Interviewer: The target is the bacterial phosphoribosylformylglycinamidine synthase subunit PurS: MKNFSATVRVHKKQAVADPEGKTIGKALNRLGYNNVKKIRLGKVFSVEISAEGIKNAREIVEKISREILSNPIIEDFDFDIKETA

The starting nanobody, numbered sequentially, is: QVQLQESGGGLVAAGGSLRLSCAASGNTSGIRDMGWYRQAPGKERELVASITESGRTAYADSVKGRFTISRDNAKNTVYLAMASLKPEDTAVYYCAALVKEVTYGDVLRYRQKLYWGQGTQVTVSS

Folding the sequences together gives this model.
Amino acid sequence: MKNFSATVRVHKKQAVADPEGKTIGKALNRLGYNNVKKIRLGKVFSVEISAEGIKNAREIVEKISREILSNPIIEDFDFDIKETA
Amino acid sequence: QVQLQESGGGLVAAGGSLRLSCAASGNTSGIRDMGWYRQAPGKERELVASITESGRTAYADSVKGRFTISRDNAKNTVYLAMASLKPEDTAVYYCAALVKEVTYGDVLRYRQKLYWGQGTQVTVSS
Repeated sequence: MKNFSATVRVHKKQAVADPEGKTIGKALNRLGYNNVKKIRLGKVFSVEISAEGIKNAREIVEKISREILSNPIIEDFDFDIKETA
Repeated sequence: QVQLQESGGGLVAAGGSLRLSCAASGNTSGIRDMGWYRQAPGKERELVASITESGRTAYADSVKGRFTISRDNAKNTVYLAMASLKPEDTAVYYCAALVKEVTYGDVLRYRQKLYWGQGTQVTVSS
């Protein structure tokens, strides 16, 4: 077993509404930041796992990203994985 | 590289039906999700319907009960059955495919990239 660190980034699909981002955008406009045309919210997860190797680690991180960390109907994700000491 | 080709658009009277098809070709092994988007003149492109590789579906509120998305994974093809069409459904309809891309190295990088078709016009006359 080897140790891996993954950074998973989850965000709404381009055409999906983002009510929290819209609310933040309205607050920015009230504060005078009128050049901000669009702002959208995303999530970042730091994931530490043990796995037999990098391919096994990718399979585990891909599965949890798709099934738990995101809703694949409305969200996309990406991630990086590196082996750690 | 994934190429998407839409078909089945056209002119139809209000209340009518159309069936759109989109075939994916090229490097299709990484396709995860497929969907249909539409863009009316002067408006932003919006999601109409999506379907995951496992068959889970989602629809825009404006089309629920009238449109049905389906896919044939063996043919890498997605369909949109449109019924009870309204003039406000008039738009260019785009097929989209979400494709995973994995790069190995000191850091493994997993990315998802959205590919678009050229679009097919749907016009619903009153």

Designer: Every structure and outcome here is computed, and none is measured.

Interviewer: Does D33I disrupt the binder's association with the target?

Designer: Yes, association is predicted to suffer. The binder's Asp33, in CDR1, forms a salt bridge with the target's Arg66, whereas isoleucine has no charge and finds no lasting partner. The neighbouring Arg32 also loses its bridge to the target's Glu62, so two charge pairs go. The starting design remains the template.

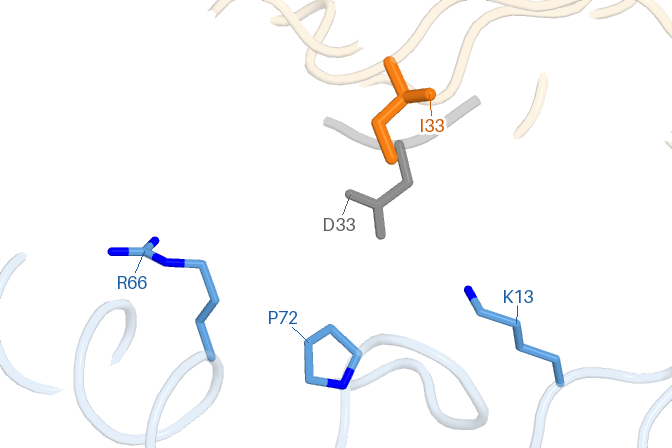
D33I near the target's Lys13, Arg66 and Pro72, with the old side chain gray, the new one orange and target residues blue. Each close-up shows one of several predicted models, with close polar atoms joined by dashes; the text follows the consensus of the predictions, so the two can differ.

Interviewer: Characterise the effect of R56H on binding.

Designer: Neutral: predicted binding is about the same. In CDR2, Arg56 only grazes the target's Pro72 and Ile73. Histidine rests against Ile73, but the binder's Ala58 loses its contact there. With other contacts also coming and going, the exchanges seem to cancel, and the template stands.

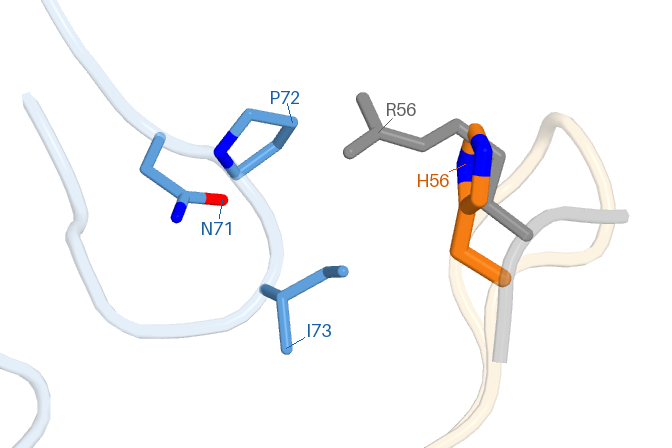
R56H beside the target's Asn71, Pro72 and Ile73.

Interviewer: If the A58L/V102I mutant were made, would it lose grip on the target?

Designer: No, its grip is expected to tighten. In CDR2, Leu58 meets the target's Ile73, as alanine does. In CDR3, Ile102 lies against the target's Arg58, which valine hardly reaches. Larger hydrophobic side chains plausibly bury more surface, though neither change can be credited alone. The binder's Asp33 now also pairs with the target's Lys13. This mutant becomes the template.

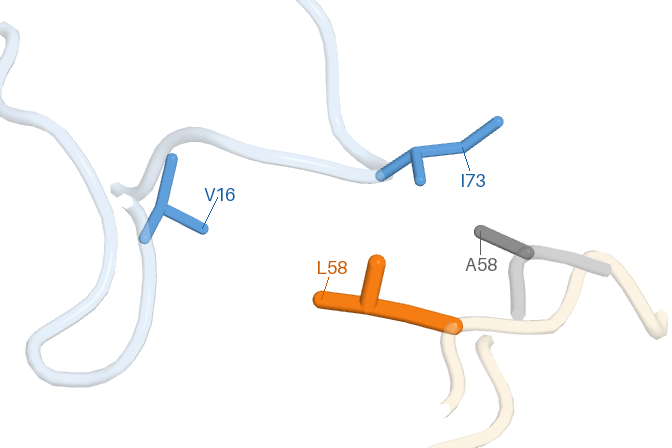
A58L with the target's Val16 and Ile73.

Interviewer: Does R56G improve complementarity at the interface?

Designer: Yes, modelled binding improves. The template's Arg56 leans on the target's Ile73, which glycine merely brushes. The binder's Thr52 moves onto Ile73, while its Leu58 loses that contact. Removing a long side chain may let CDR2 settle more comfortably against this target loop. The template now carries A58L/V102I/R56G.

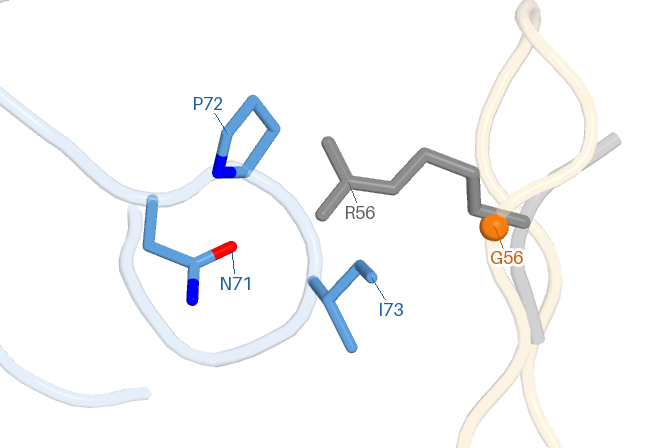
R56G next to the target's Asn71, Pro72 and Ile73.

Interviewer: Does V107R/R109F make this a weaker binder?

Designer: Yes, it is predicted to be weaker. In CDR3, Val107 sits against the target's Asp80. Arg107 forms a salt bridge there, but also crowds the target's positively charged Lys82. Phe109 contacts Asp80, which Arg109 scarcely does. Meanwhile the binder's Arg111 loses its own bridge to Asp80 and its contact with the target's Asp78, so the new charge pair may just displace a better one. Neither change is kept.

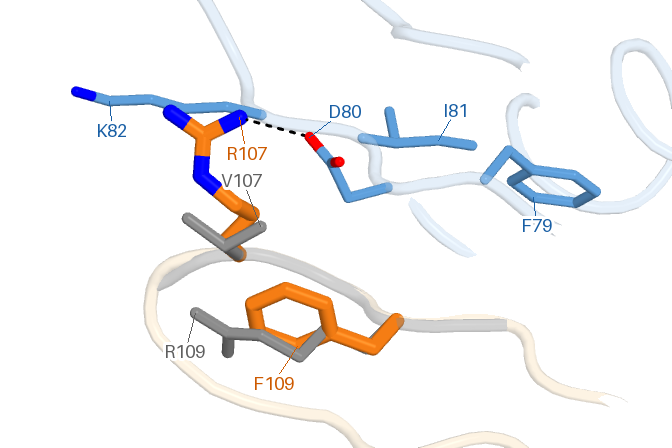
V107R/R109F along the target's Phe79, Asp80, Ile81 and Lys82.

Interviewer: Label V107A/L108F as gain, loss or neutral for binding.

Designer: A large predicted loss. Ala107 touches the target's Lys82 instead of Asp80. In CDR3, Leu108 nestles against the target's Ile54, Arg58 and Ile81, with a backbone hydrogen bond to Ile81. Phenylalanine retains all that and reaches Phe79, but the binder's Ile102 comes off the target's Arg58. The ring may be too bulky, though the pair leaves the blame uncertain. The template stays.

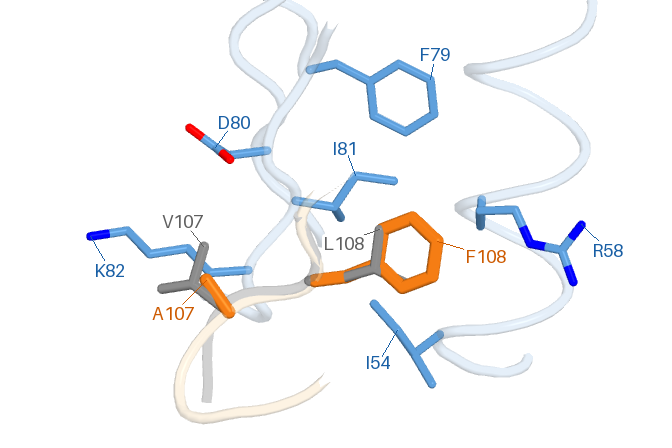
V107A/L108F among the target's Ile54, Arg58 and Phe79 through Lys82.

Interviewer: Does E53Q disrupt association with the target?

Designer: No, predicted association is essentially unaffected. In the starting design, CDR2's Glu53 pairs with the target's Arg66, but in the current template it has no stable partner. Nor does glutamine, so removing the charge apparently costs little. The template keeps Glu53.

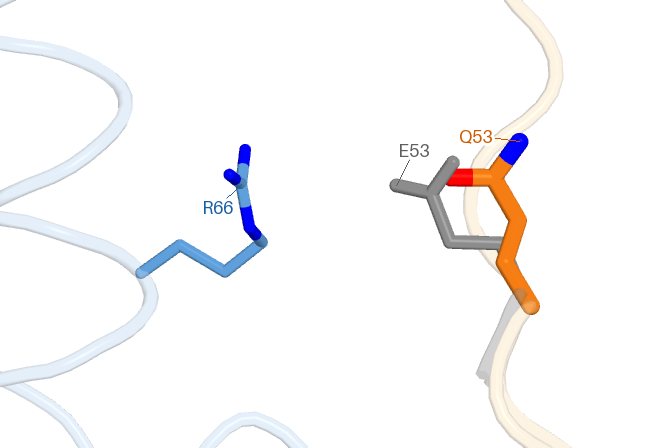
E53Q and the target's Arg66.

Interviewer: How would you characterise the effect of L108M?

Designer: Neutral: computed binding hardly moves. Methionine preserves leucine's contacts with the target's Ile54, Arg58 and Ile81, including the backbone bond, and adds Phe79. The binder's Tyr104 also meets Ile54. A flexible hydrophobic chain seems to fit, but the extra contacts bring no evident benefit, and leucine stays.

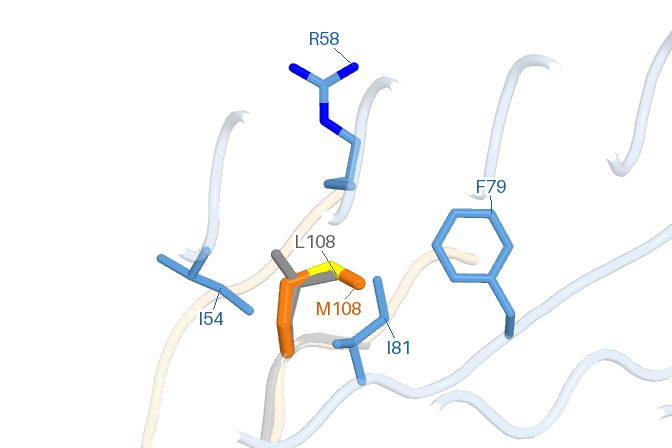
L108M among the target's Ile54, Arg58, Phe79 and Ile81.

Interviewer: Would a Y110V mutant lose grip on the target?

Designer: Yes, its predicted grip loosens sharply. Tyr110, in CDR3, lies against the target's Glu62, Phe77 and Phe79, and hydrogen-bonds to Glu62. Valine keeps the backbone bond to Phe79 and touches Phe79 and Arg58, but loses Glu62 and Phe77. The binder's Leu108 also stops packing against the target's Ile81. Tyrosine's ring and hydroxyl appear to bridge the target's strand and helix in a way valine cannot, so tyrosine stays.

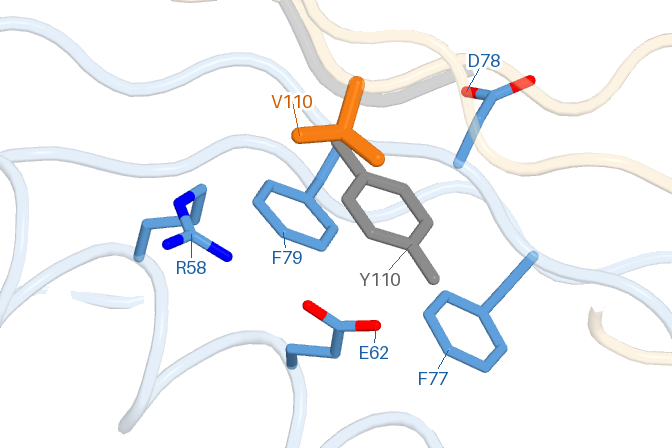
Y110V with the target's Arg58, Glu62, Phe77, Asp78 and Phe79.

Interviewer: Does Y104W/L108Y improve complementarity?

Designer: No, modelled binding is far worse. In CDR3, Tyr104 rests on the target's Lys55, while tryptophan shifts to Arg58. Tyr108 gains the target's Phe79 but gives up Ile54, and the binder's Arg32 loses its bridge to the target's Glu62. Two enlarged side chains around the target's Arg58 may crowd the site. Both changes are dropped.

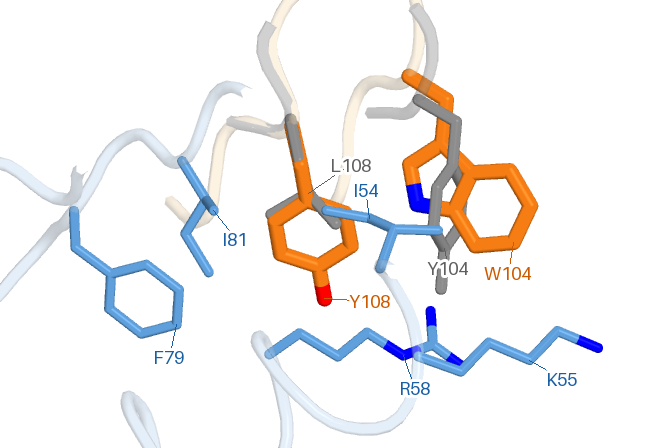
Y104W/L108Y near the target's Ile54, Lys55, Arg58, Phe79 and Ile81.

Interviewer: Does L108V weaken the binder?

Designer: No, predicted binding is about unchanged. Valine retains the target's Ile54 and the backbone bond to Ile81, but no longer packs against Arg58 or Ile81. The binder's Tyr104 gains a hydrogen bond to the target's Arg58, perhaps compensating. A smaller aliphatic residue seems tolerated, though the template keeps leucine.

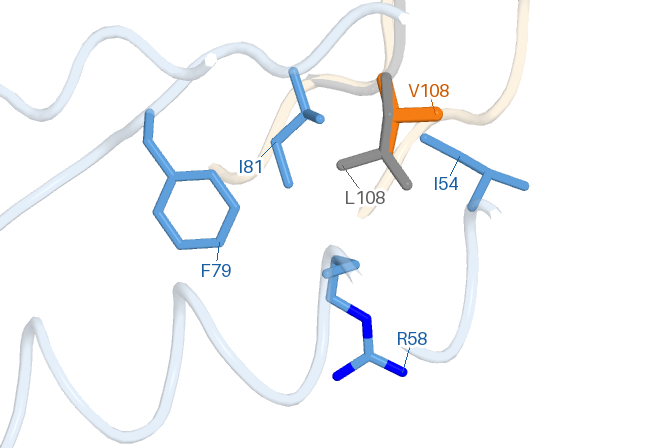
L108V with the target's Ile54, Arg58, Phe79 and Ile81.

Interviewer: Is G56L/I102D a gain, a loss or neutral?

Designer: A large loss in predicted binding. Leu56 presses on the target's Ile73 more than glycine does, and the binder's Thr52 loses its place there. Asp102 trades isoleucine's packing against the target's Arg58 for a salt bridge. That sounds attractive, but stripping water from a carboxylate can cost more than the bridge repays. Either change could be responsible, and neither is kept.

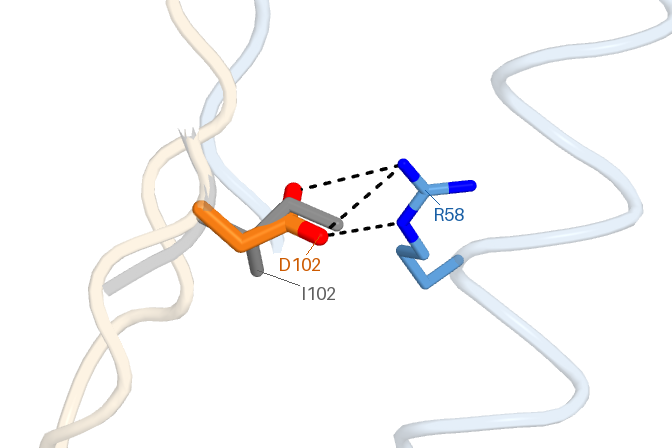
I102D facing the target's Arg58.

Interviewer: Does L108Y by itself disrupt association?

Designer: Yes, severely, in the prediction. Tyrosine keeps leucine's contacts, adds the target's Phe79 and hydrogen-bonds to its Arg58, yet the binder's Ile102 is dislodged from Arg58. Methionine reaches Phe79 harmlessly, so I infer that the trouble is the bulky, rigid ring. This change could suffice to explain the Y104W/L108Y result. The template stands.

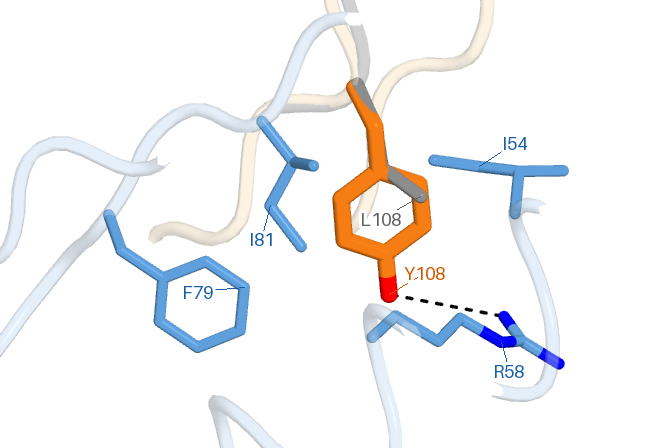
L108Y among the target's Ile54, Arg58, Phe79 and Ile81.

Interviewer: Characterise the effect of G56L/Y104G on binding.

Designer: Unfavourable: computed binding suffers. Leu56 again takes over the target's Ile73 from the binder's Thr52. Gly104 gives up tyrosine's contact with the target's Lys55 and may make CDR3 floppier. Both mutants containing Leu56 fare worse, which fits a preference for glycine there without isolating it. The template is retained.

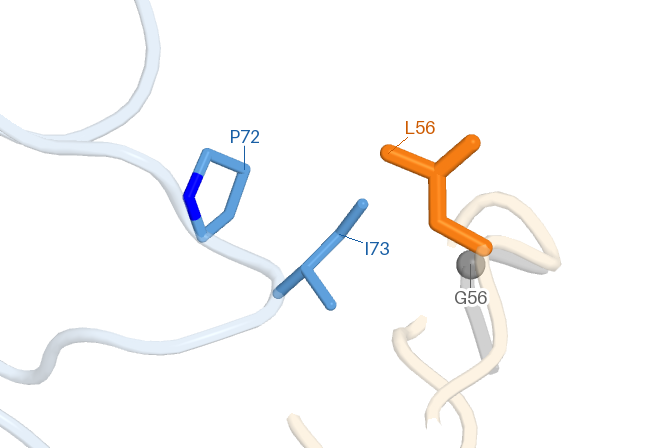
G56L beside the target's Pro72 and Ile73.

Interviewer: Would the D33H mutant lose grip?

Designer: Yes, its grip is expected to loosen. The template's Asp33 forms a salt bridge with the target's Lys13, despite lying near the like-charged Asp76. Histidine hydrogen-bonds to both and touches the target's Pro72, but the bridge goes and the binder's Thr52 leaves Pro72. As with D33I, the binder's Arg32 also parts from the target's Glu62. Aspartate may both supply a useful charge and position its neighbour, so it stays.

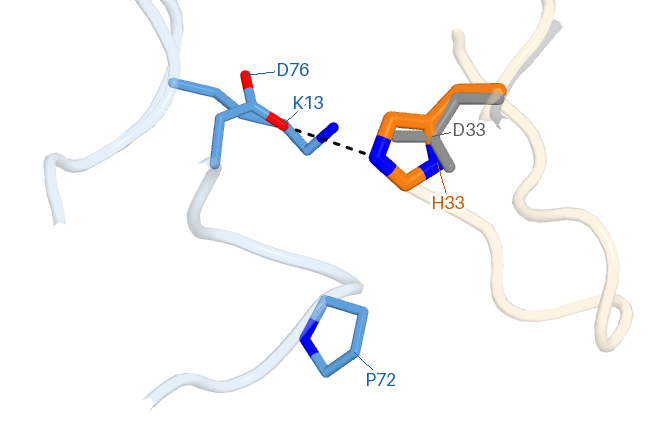
D33H with the target's Lys13, Pro72 and Asp76.

Interviewer: Does V107P/L108F improve complementarity at the interface?

Designer: No, predicted binding worsens greatly. Pro107 touches the target's Ile54 instead of Asp80. Phe108 keeps the target's Ile54 and Ile81, including the backbone bond, but loses Arg58. Proline may distort the binder's backbone beside the target strand, and the ring may again fit poorly; their effects cannot be separated. The template is unchanged.

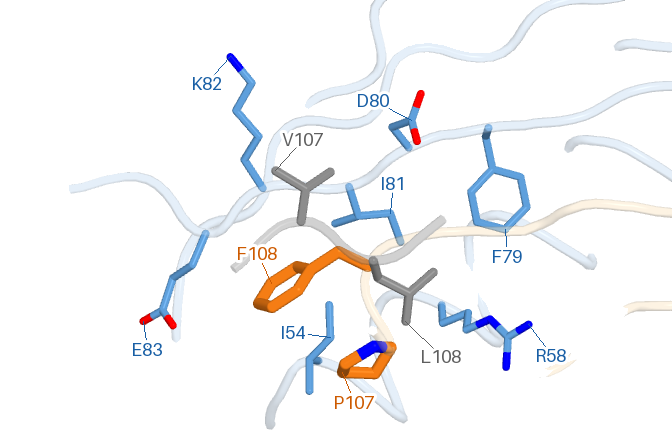
V107P/L108F near the target's Ile54, Arg58 and Phe79 through Glu83.

Interviewer: Which design comes out best overall?

Designer: The template carrying R56G/A58L/V102I, with a confidently modelled interface and far better predicted binding than the start: QVQLQESGGGLVAAGGSLRLSCAASGNTSGIRDMGWYRQAPGKERELVASITESGGTLYADSVKGRFTISRDNAKNTVYLAMASLKPEDTAVYYCAALVKEITYGDVLRYRQKLYWGQGTQVTVSS

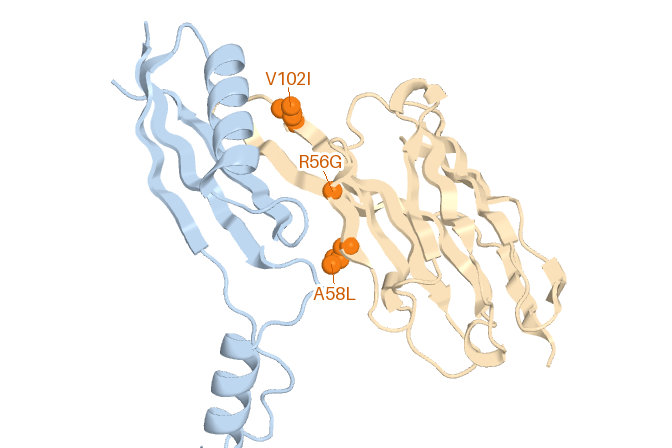
The final complex, with the target pale blue, the binder pale orange and the side chains that differ from the start as orange spheres.

Interviewer: What does this target want from a binder?

Designer: The predictions favour a CDR3 that runs along the target's strand, with backbone bonds from binder positions 108 and 110 to Ile81 and Phe79. Position 110 suits tyrosine, which reaches the target's Glu62 and Phe77. Position 108 suits leucine, methionine or valine against the target's Ile54. The best design also sets Ile102 against the target's Arg58 and Tyr104 against its Lys55.

Around that core, the favoured charge pairs join the binder's Arg111 to the target's Asp80, its Asp33 to Lys13, and its Arg32 and Lys100 to Glu62. In CDR2, glycine at 56 is favoured, apparently leaving room for Thr52 against the target's Pro72 and Ile73.

The predictions argue against aromatic rings at binder position 108, most clearly tyrosine, and against shrinking Tyr110 or removing Asp33's charge. They also caution against adding a salt bridge or hydrogen bond at the expense of contacts already in place.